# A minibinder on the strands of a polymer-forming cytoskeletal protein

The binder covered a patch of beta strands and adjoining loops on its target, a polymer-forming cytoskeletal protein from Acidobacteriota.

Target sequence: MIGGRKGGGTLNGFLDRGARFEGTLTFEDTFRIDGVLKGKVVTKNELIIGDGAAIDAEIHVGRLSVSGNVRGVIYARERVEVHAGARLQAEIHTPSLLVEDGAVIQGPVETGPQVGRAPGTASDPAIPAISVSPAPKKS

Starting binder: SNFRGARLYLNEIGEGHLLVNLIIRKELAEEAFRRLLEVVREFGVEIVSANPGEYAPEPGWRELSLMIRYRSEEEAERLKRRFREAVREVVQ

In silico complex, binder last:
């Protein structure tokens, strides 16, 4: 019987449509942005960017789900999902990238084992890669 | 593209890169990855990165991916067609 500790659970956070935030956003659990954010996002968990959102940020997350507009740089330690309608003008670093039909990505993309963390951040190996070496083919 | 037992996404990203995402029933994942690699080999294109399907987005499914560098838009369209054919053959 865990008594009345009500503040222990972290509610999903919202930055609603019409709201604007500038700064560094940190959180546990899942946070959703439908408004405007400029700056930096840091979490080990999930960020959801809704289809009306406009983000201009350095994003460090565990998982990222994007349906809106993002500019900047993305480090996702686990995965990035880019849903139909999303528009990203960003560098993306993640071991797992899913891009649905109808999404637009413009910017460098780095994927593979041990990708998705900023320099100096420790991480566990996500998955041992099956060795599929690119042939030394030169154009 | 939706297939019975698979979802295939083919997206050009950045300059000259094609991202292949395949979410497929786990029992088909190894064969599917092999077939995708056969397409890569057929075209002689560079693999920038690969994820062979150890990730399980949900029970019974696997996600695998390839990022490849293509040399022209015409080649990208041919690659997309061949990847679709390869997946169709696996799920048929």
């Amino acid at each position: 019987m865990i008594g009345g500790r009500k503040g222990g659970g972290t509610l999903n956070g919202f930055l609603d449509r019409g709201a604007r935030f500038e700064g560094t956003l940190t959180f546990e659990d899942t946070f959703r942005i439908d408004g405007v954010l400029k700056g930096k996002v840091v979490t080990k968990n999930e960020l959801i960017i809704g289809d009306g959102a406009a983000i201009d940020a350095e994003i460090h997350v565990g998982r990222l789900s994007v349906s809106g507009n993002v500019r900047g740089v993305i480090y996702a330690r686990e995965r990035v999902e880019v849903h139909a309608g999303a528009r990203l003008q960003a560098e993306i670093h993640t071991p797992s990238l899913l891009v649905e039909d109808g999404a637009v990505i413009q910017g460098p993309v780095e994927t593979g084992p041990q990708v998705g963390r900023a320099p100096g951040t420790a991480s566990d190996p996500a998955i041992p890669a099956i060795s599929v070496s690119p042939a030394p083919k030169k154009s | 593209s939706n297939f019975r037992g698979a979802r295939l996404y083919l997206n050009e990203i950045g300059e000259g890169h094609l991202l292949v995402n395949l979410i497929i029933r786990k029992e088909l994942a190894e064969e599917a990855f092999r077939r995708l690699l056969e397409v890569v080999r057929e075209f002689g294109v560079e693999i920038v990165s690969a994820n062979p399907g150890e990730y399980a987005p949900e029970p019974g499914w696997r996600e695998l991916s390839l990022m490849i560098r293509y040399r022209s838009e015409e080649e990208a369209e041919r690659l997309k067609r061949r990847f679709r054919e390869a997946v169709r053959e696996v799920v048929q």

The target's Leu97, Leu98, Val99 and Ile105 formed a hydrophobic surface, accompanied by the charged Arg79, Glu100 and Asp101. The 92-residue binder met it mainly through strands, with its Asn11 and Asn21 hydrogen-bonding to the target backbone.

All structures and binding outcomes here were computed, and none was measured. Each round mutated the best design so far, called the reference.

## Round 1

Binder Tyr9 to Phe was paired with Glu54 to Tyr. Tyr9 had rested against target residues Leu98 through Asp101, while Glu54 had no lasting contact. The predicted effect was negative. The variant could not be placed reliably, and neither mutation could be singled out.

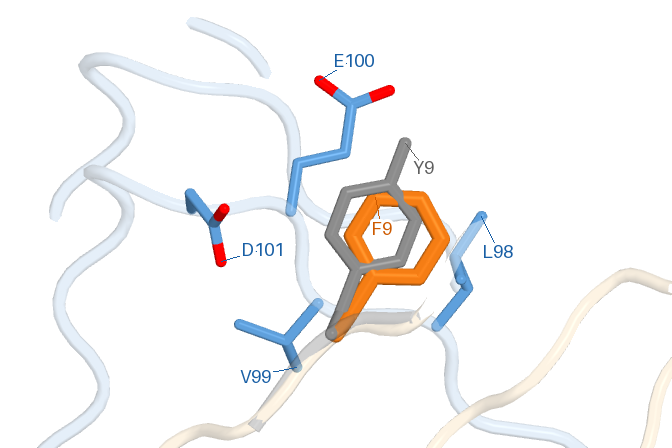
Tyr9 to Phe is overlaid on the earlier pose, with the old side chain gray, the new one orange and target Leu98 through Asp101 blue. In every panel, a dashed line is a polar contact in that particular model; some don't hold up in repeat predictions, and the text doesn't count them.

## Round 2

Gly14 to Ala changed a binder loop residue that grazed target Ile105. The predicted effect was strongly negative, leaving the binding mode uncertain. The loop may need glycine's small size or unusual backbone freedom.

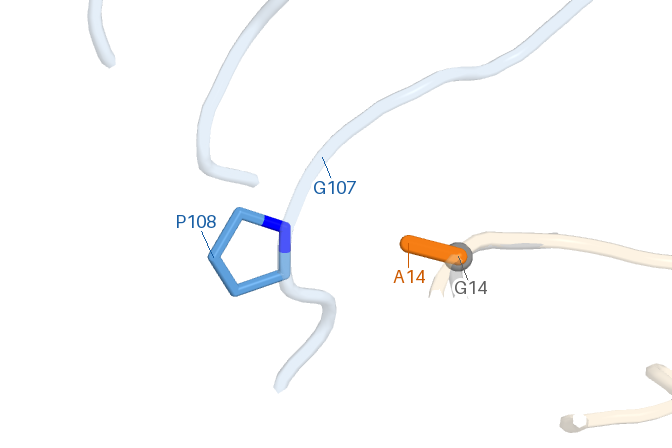
Gly14 to Ala is overlaid on the earlier pose beside target Gly107 and Pro108.

## Round 3

Ile13 to Gly removed a binder side chain that lay against target Ile105. This had a large negative predicted effect. No dependable placement emerged, plausibly because glycine offers no hydrophobic side chain and suits strands poorly.

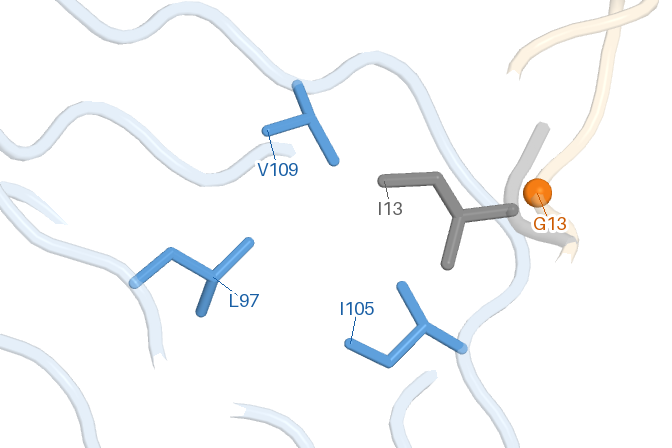
Ile13 to Gly is superimposed on the earlier pose near target Leu97, Ile105 and Val109.

## Round 4

Ile23 to Val shortened a binder residue touching target Leu98. The predicted effect was negative, and the complex became uncertain. Valine, one carbon smaller, probably filled the space less well.

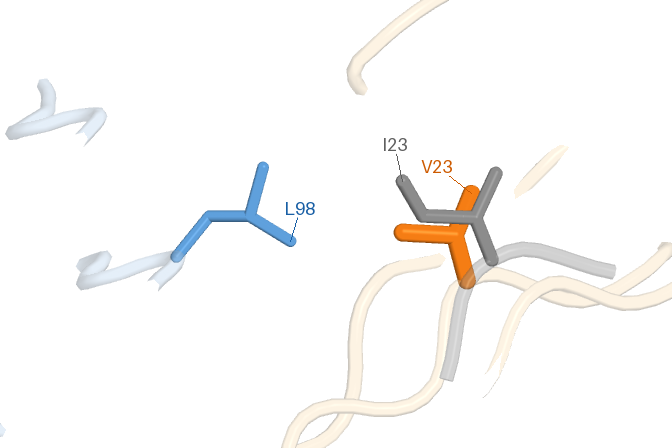
Ile23 to Val appears beside target Leu98.

## Round 5

Met67 to Tyr altered the binder's fifth strand, where methionine had only brushed target Val109 and Thr111. The predicted effect was strongly positive, and the variant became the reference.

Tyr67 lay against both residues and hydrogen-bonded to the Val109 backbone, while binder Ser49 gained a hydrogen bond to the Thr111 backbone. Tyrosine likely suited this strand surface because its rigid ring can cover side chains while its hydroxyl reaches a polar backbone group.

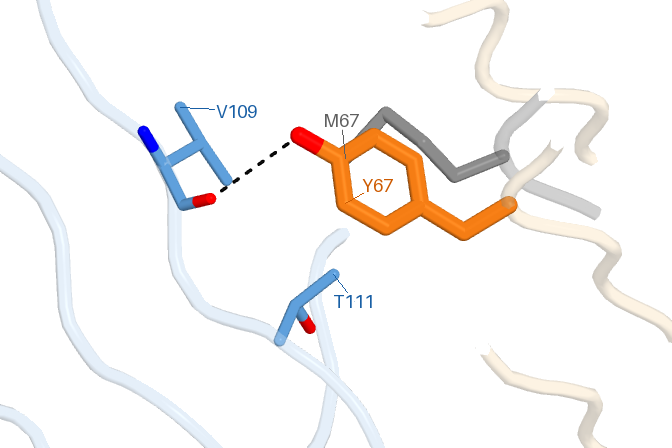
Met67 to Tyr is shown with target Val109 and Thr111.

## Round 6

Binder Gly14 to Leu accompanied Glu54 to Tyr. Gly14 now skimmed target Gly107, and Glu54 had no steady partner. Together they had a strongly negative predicted effect. Leu14 pressed against Gly107 and Tyr54 stayed free, but the binder shifted and lost Ser49's hydrogen bond. Bulk in the loop may have displaced it.

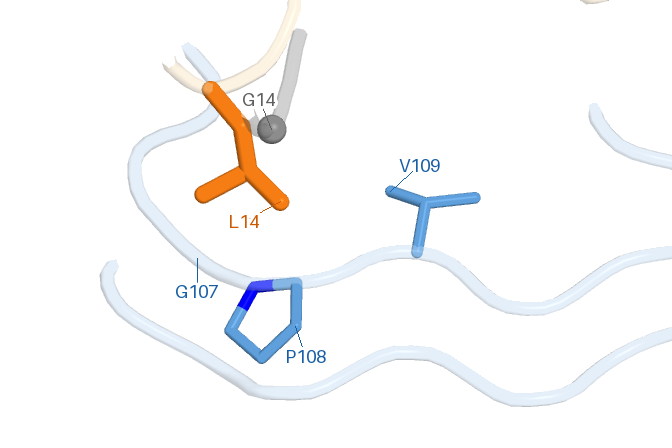
Gly14 to Leu appears with target Gly107, Pro108 and Val109.

## Round 7

Leu8 to Tyr enlarged a residue on the binder's second strand that scarcely reached target Asp101. A large negative effect was predicted. No reliable arrangement emerged, and so marginal a contact did not explain why.

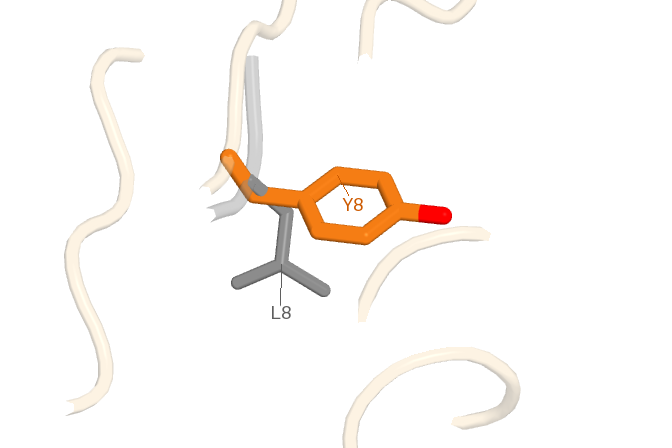
Leu8 to Tyr is overlaid on the earlier pose, with no target residue close enough to draw.

## Round 8

Binder Tyr9 to Phe and Glu54 to Tyr returned, now alongside Tyr67. Tyr9 had still covered target Leu98 through Asp101, with Glu54 unengaged. The predicted effect was strongly negative. Placement was again uncertain, suggesting that Tyr67 could not compensate for this pair.

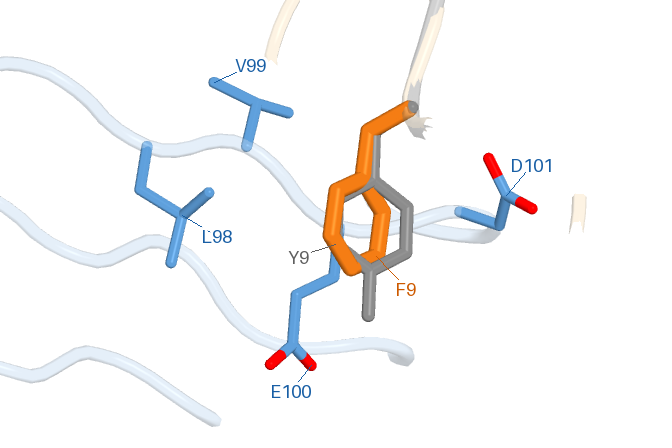
Tyr9 to Phe is superimposed on the earlier pose beside target Leu98 through Asp101.

## Round 9

Binder Tyr9 to Phe came with Tyr55 to Arg. Tyr9 had lain along target Leu98 through Asp101, and the loop residue Tyr55 against target Arg79. The pair's predicted effect was strongly negative.

Phe9 kept the same neighbours. Arg55 formed a salt bridge with target Glu81 but sat against the like-charged Arg79. The binder moved, separating its Ile13, Glu63 and Tyr67 from their packing partners, target Ile105, Leu98 and Val109. Repulsion may have contributed, though the missing hydroxyl could also have mattered.

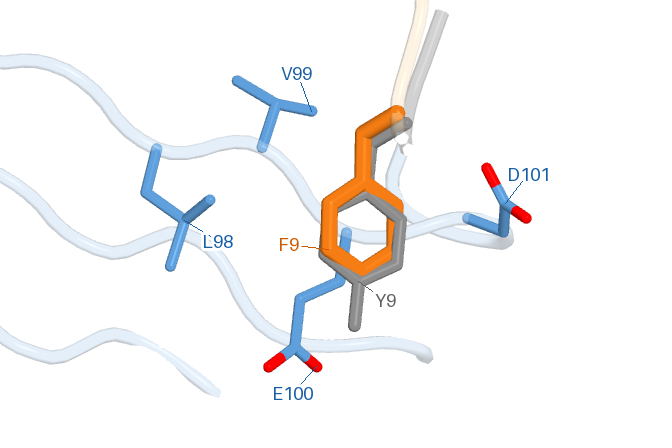
Tyr9 to Phe is shown against target Leu98 through Asp101.

## Round 10

Binder Ala50 to Ser joined Glu54 to Tyr. Ala50 had lightly touched target Pro113, while Glu54 lacked a partner. The predicted effect was large and negative. Neither new residue engaged the target steadily, and Tyr67 lost its hydrogen bond, suggesting an indirect disturbance.

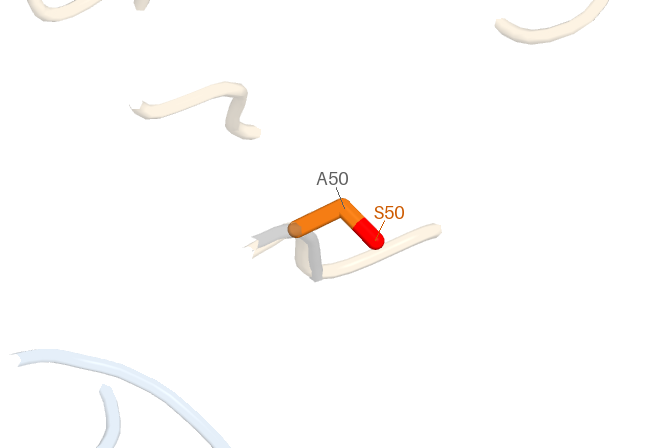
Ala50 to Ser is shown with the old binder overlaid on the new pose and no target residue near enough to draw.

## Round 11

Binder Ser1 to Asn was combined with Tyr9 to Trp. Ser1 had hydrogen-bonded through its backbone to target Asp101, which ended the stretch covered by Tyr9. The effect was predicted to be strongly negative, with no trustworthy placement. Tryptophan may have been too bulky, but it was not tested alone.

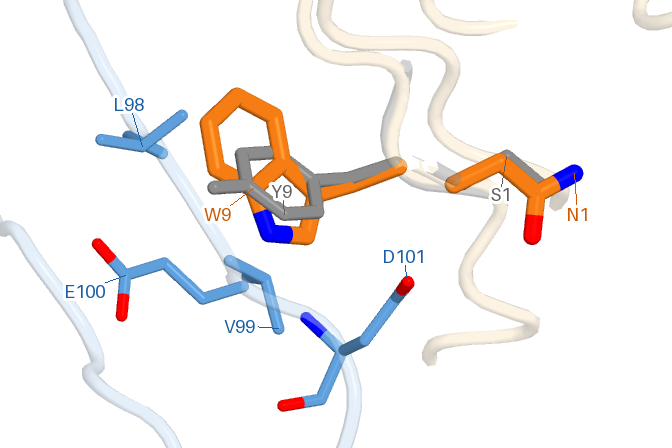
Tyr9 to Trp and Ser1 to Asn are overlaid on the earlier pose near target Leu98 through Asp101.

## Round 12

Ser1 to Gln and Tyr67 to Ile changed the binder's partners for target Asp101 and for Val109 and Thr111, respectively. Their predicted effect was strongly negative, and the binding mode was unresolved. Isoleucine's lack of a ring and hydroxyl offered one possible explanation, although Gln1 may have contributed.

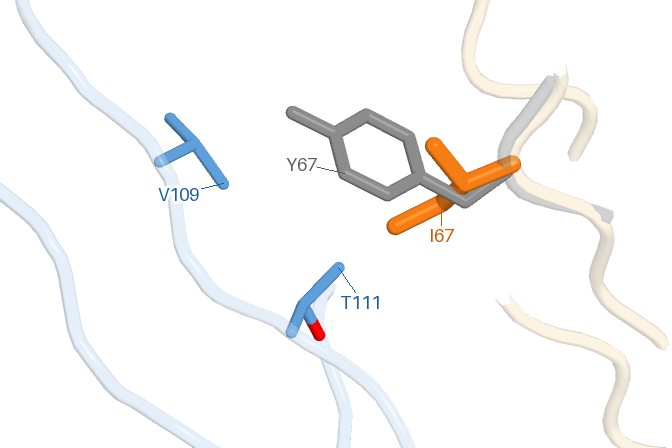
Tyr67 to Ile is superimposed on the earlier pose beside target Val109 and Thr111.

## Round 13

Lys26 to Pro, in the binder's first helix, came with Val48 to Asp, in its fourth strand. Neither original residue had steady target contact. The predicted effect was positive, and both joined Tyr67 in the reference.

The new residues also stayed off the target. The binder shifted, and its Ile13, Tyr55 and Glu63 stopped packing against target Ile105, Arg79 and Leu98. In this arrangement, Ile13 lay against target Val109. The contacts did not explain the gain, which may have arisen within the binder's own fold.

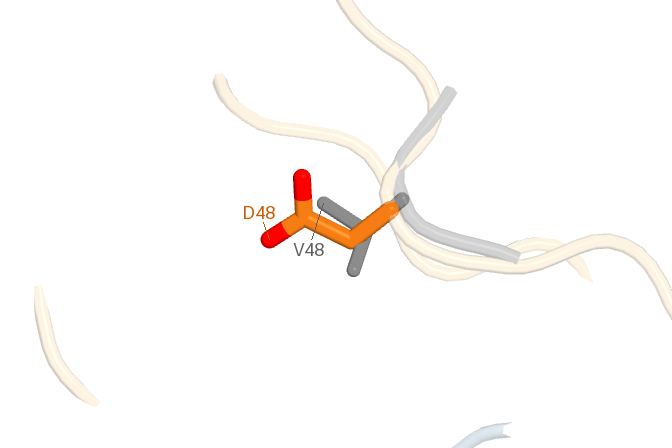
Val48 to Asp is shown with the old binder overlaid on the new pose and no target residue within drawing range.

## Round 14

Ile13 to Leu reshaped the binder side chain resting on target Val109. A negative effect was predicted. Leu13 kept that contact, but the binder moved. Isoleucine's branch near the backbone may have suited this strand better.

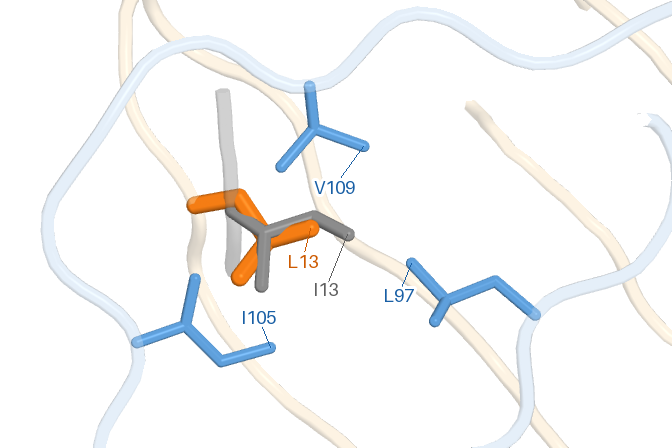
Ile13 to Leu appears among target Leu97, Ile105 and Val109.

## Round 15

Binder Ile23 to Leu made the same exchange opposite target Leu98. Here the predicted effect was strongly negative.

Leu23 had no lasting contact, and the repositioned binder lost the hydrogen bond from its Asn51 to the target's Pro95 backbone. Added packing against target Ile105, Thr111 and Leu98 did not compensate. Taken with the valine result, this suggested that both size and shape mattered.

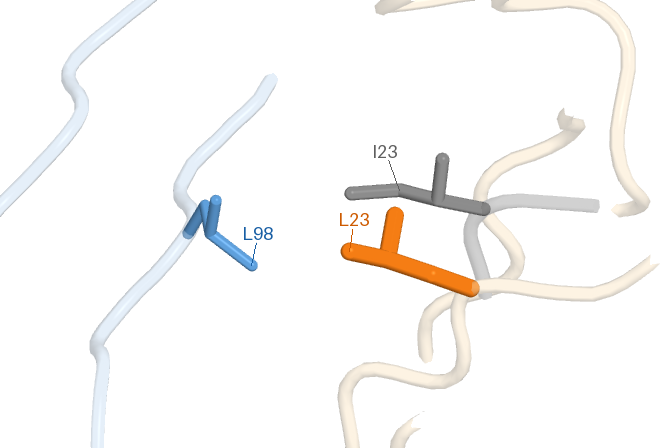
Ile23 to Leu is shown beside target Leu98.

## Round 16

Ser49 to Glu replaced the binder residue hydrogen-bonded to the target's Thr111 backbone. The mutation had a large negative predicted effect. Glu49 leaned on target Gly112 without that bond, probably because glutamate is longer and cannot donate a hydrogen bond as serine's hydroxyl does.

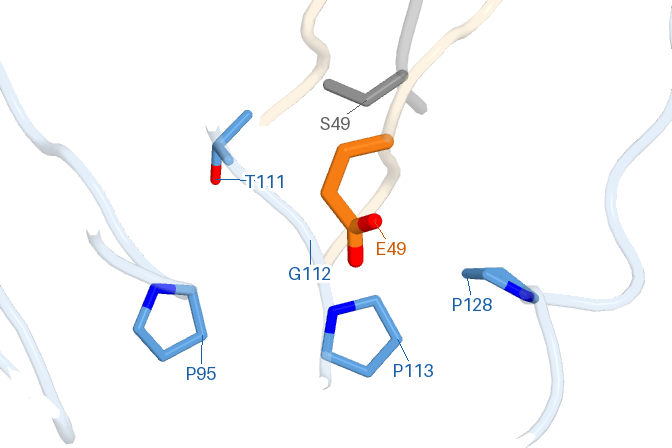
Ser49 to Glu appears with target Pro95, Thr111, Gly112, Pro113 and Pro128.

## Round 17

Binder Gly14 to Leu was paired with Ala50 to Ser. Gly14 had grazed target Gly107 and Val109, while Ala50 now lacked steady contact. The predicted effect was strongly negative, and placement was unreliable. This fitted a preference for glycine without isolating it.

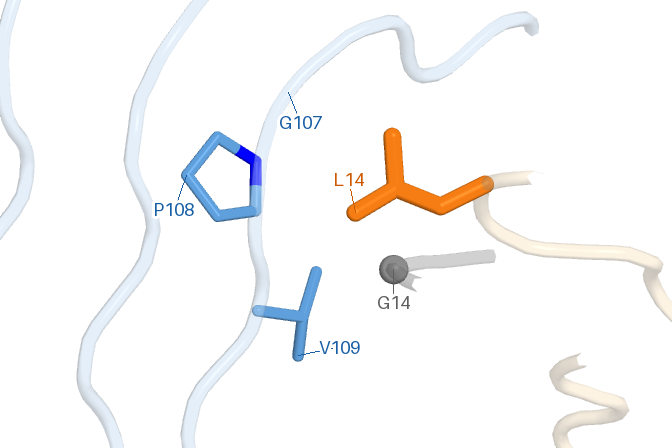
Gly14 to Leu is shown near target Gly107, Pro108 and Val109.

## Round 18

Asn11 to Thr changed a binder residue that touched target Val99 and hydrogen-bonded to its backbone. The predicted effect proved strongly negative. Thr11 kept the contact without the bond, likely lacking the amide's reach. The binder shifted, bringing Ile13 back to target Ile105 but breaking Tyr67's hydrogen bond.

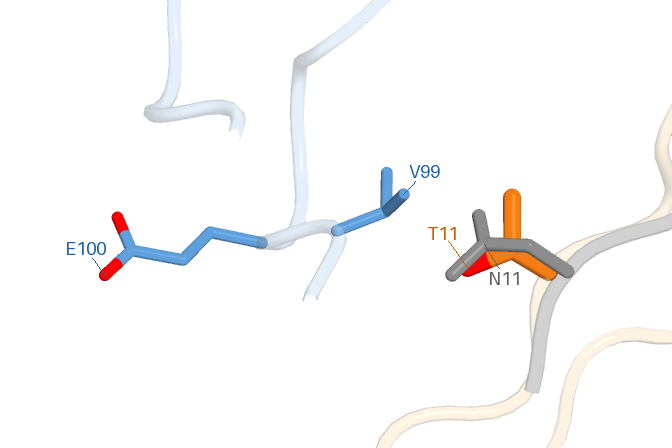
Asn11 to Thr appears beside target Val99 and Glu100.

## Round 19

Binder Asn11 to Arg came with Pro52 to Tyr. Asn11 had bonded to the target's Val99 backbone, while Pro52 had no stable partner. A strongly negative effect was predicted, with no dependable complex. Losing the amide may again have mattered, as might replacing proline.

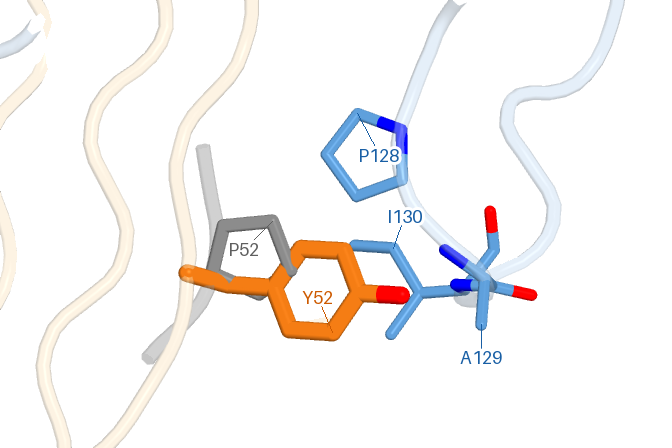
Pro52 to Tyr is overlaid on the earlier pose near target Pro128, Ala129 and Ile130.

## What this target wants from a binder

The best design came from round 13 and carried Met67 to Tyr, Lys26 to Pro and Val48 to Asp. Relative to the start, their predicted effect was strongly positive, and the interface was modelled with confidence.

Final binder: SNFRGARLYLNEIGEGHLLVNLIIRPELAEEAFRRLLEVVREFGVEIDSANPGEYAPEPGWRELSLYIRYRSEEEAERLKRRFREAVREVVQ

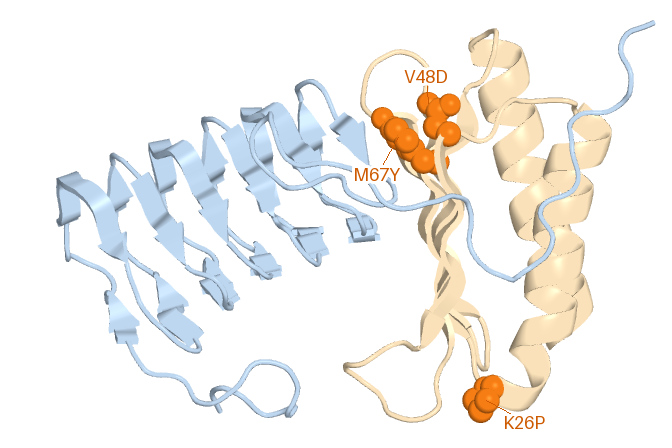
The final complex shows the target in pale blue and the binder in pale orange, with mutated side chains as orange spheres.

The predictions favored binder side chains that hydrogen-bonded to the target backbone: Asn11 to Val99, Asn21 to Leu97 and Val99, Ser49 to Thr111, Asn51 to Pro95, and Tyr67 to Val109. Tyrosine at position 67, combining a ring with a hydroxyl, gave the only gain traceable to a single mutation.

Around these bonds, the predictions favored closely fitting hydrophobic groups, particularly binder Ile13 against Val109 and Ile23 against Leu98. Binder Tyr9 covered Leu98 through Asp101, although it was never changed alone, and Ser1 held Asp101 through its backbone. Binder Leu19 against Leu97 and Val99, Glu63's salt bridge with Arg79, and Asn21 and Asn51 all went untested.

The predictions argued against enlarging Gly14, trimming or reshaping either isoleucine, and replacing the backbone-bonding side chains that were tested. More tentatively, they disfavored positive charge beside target Arg79.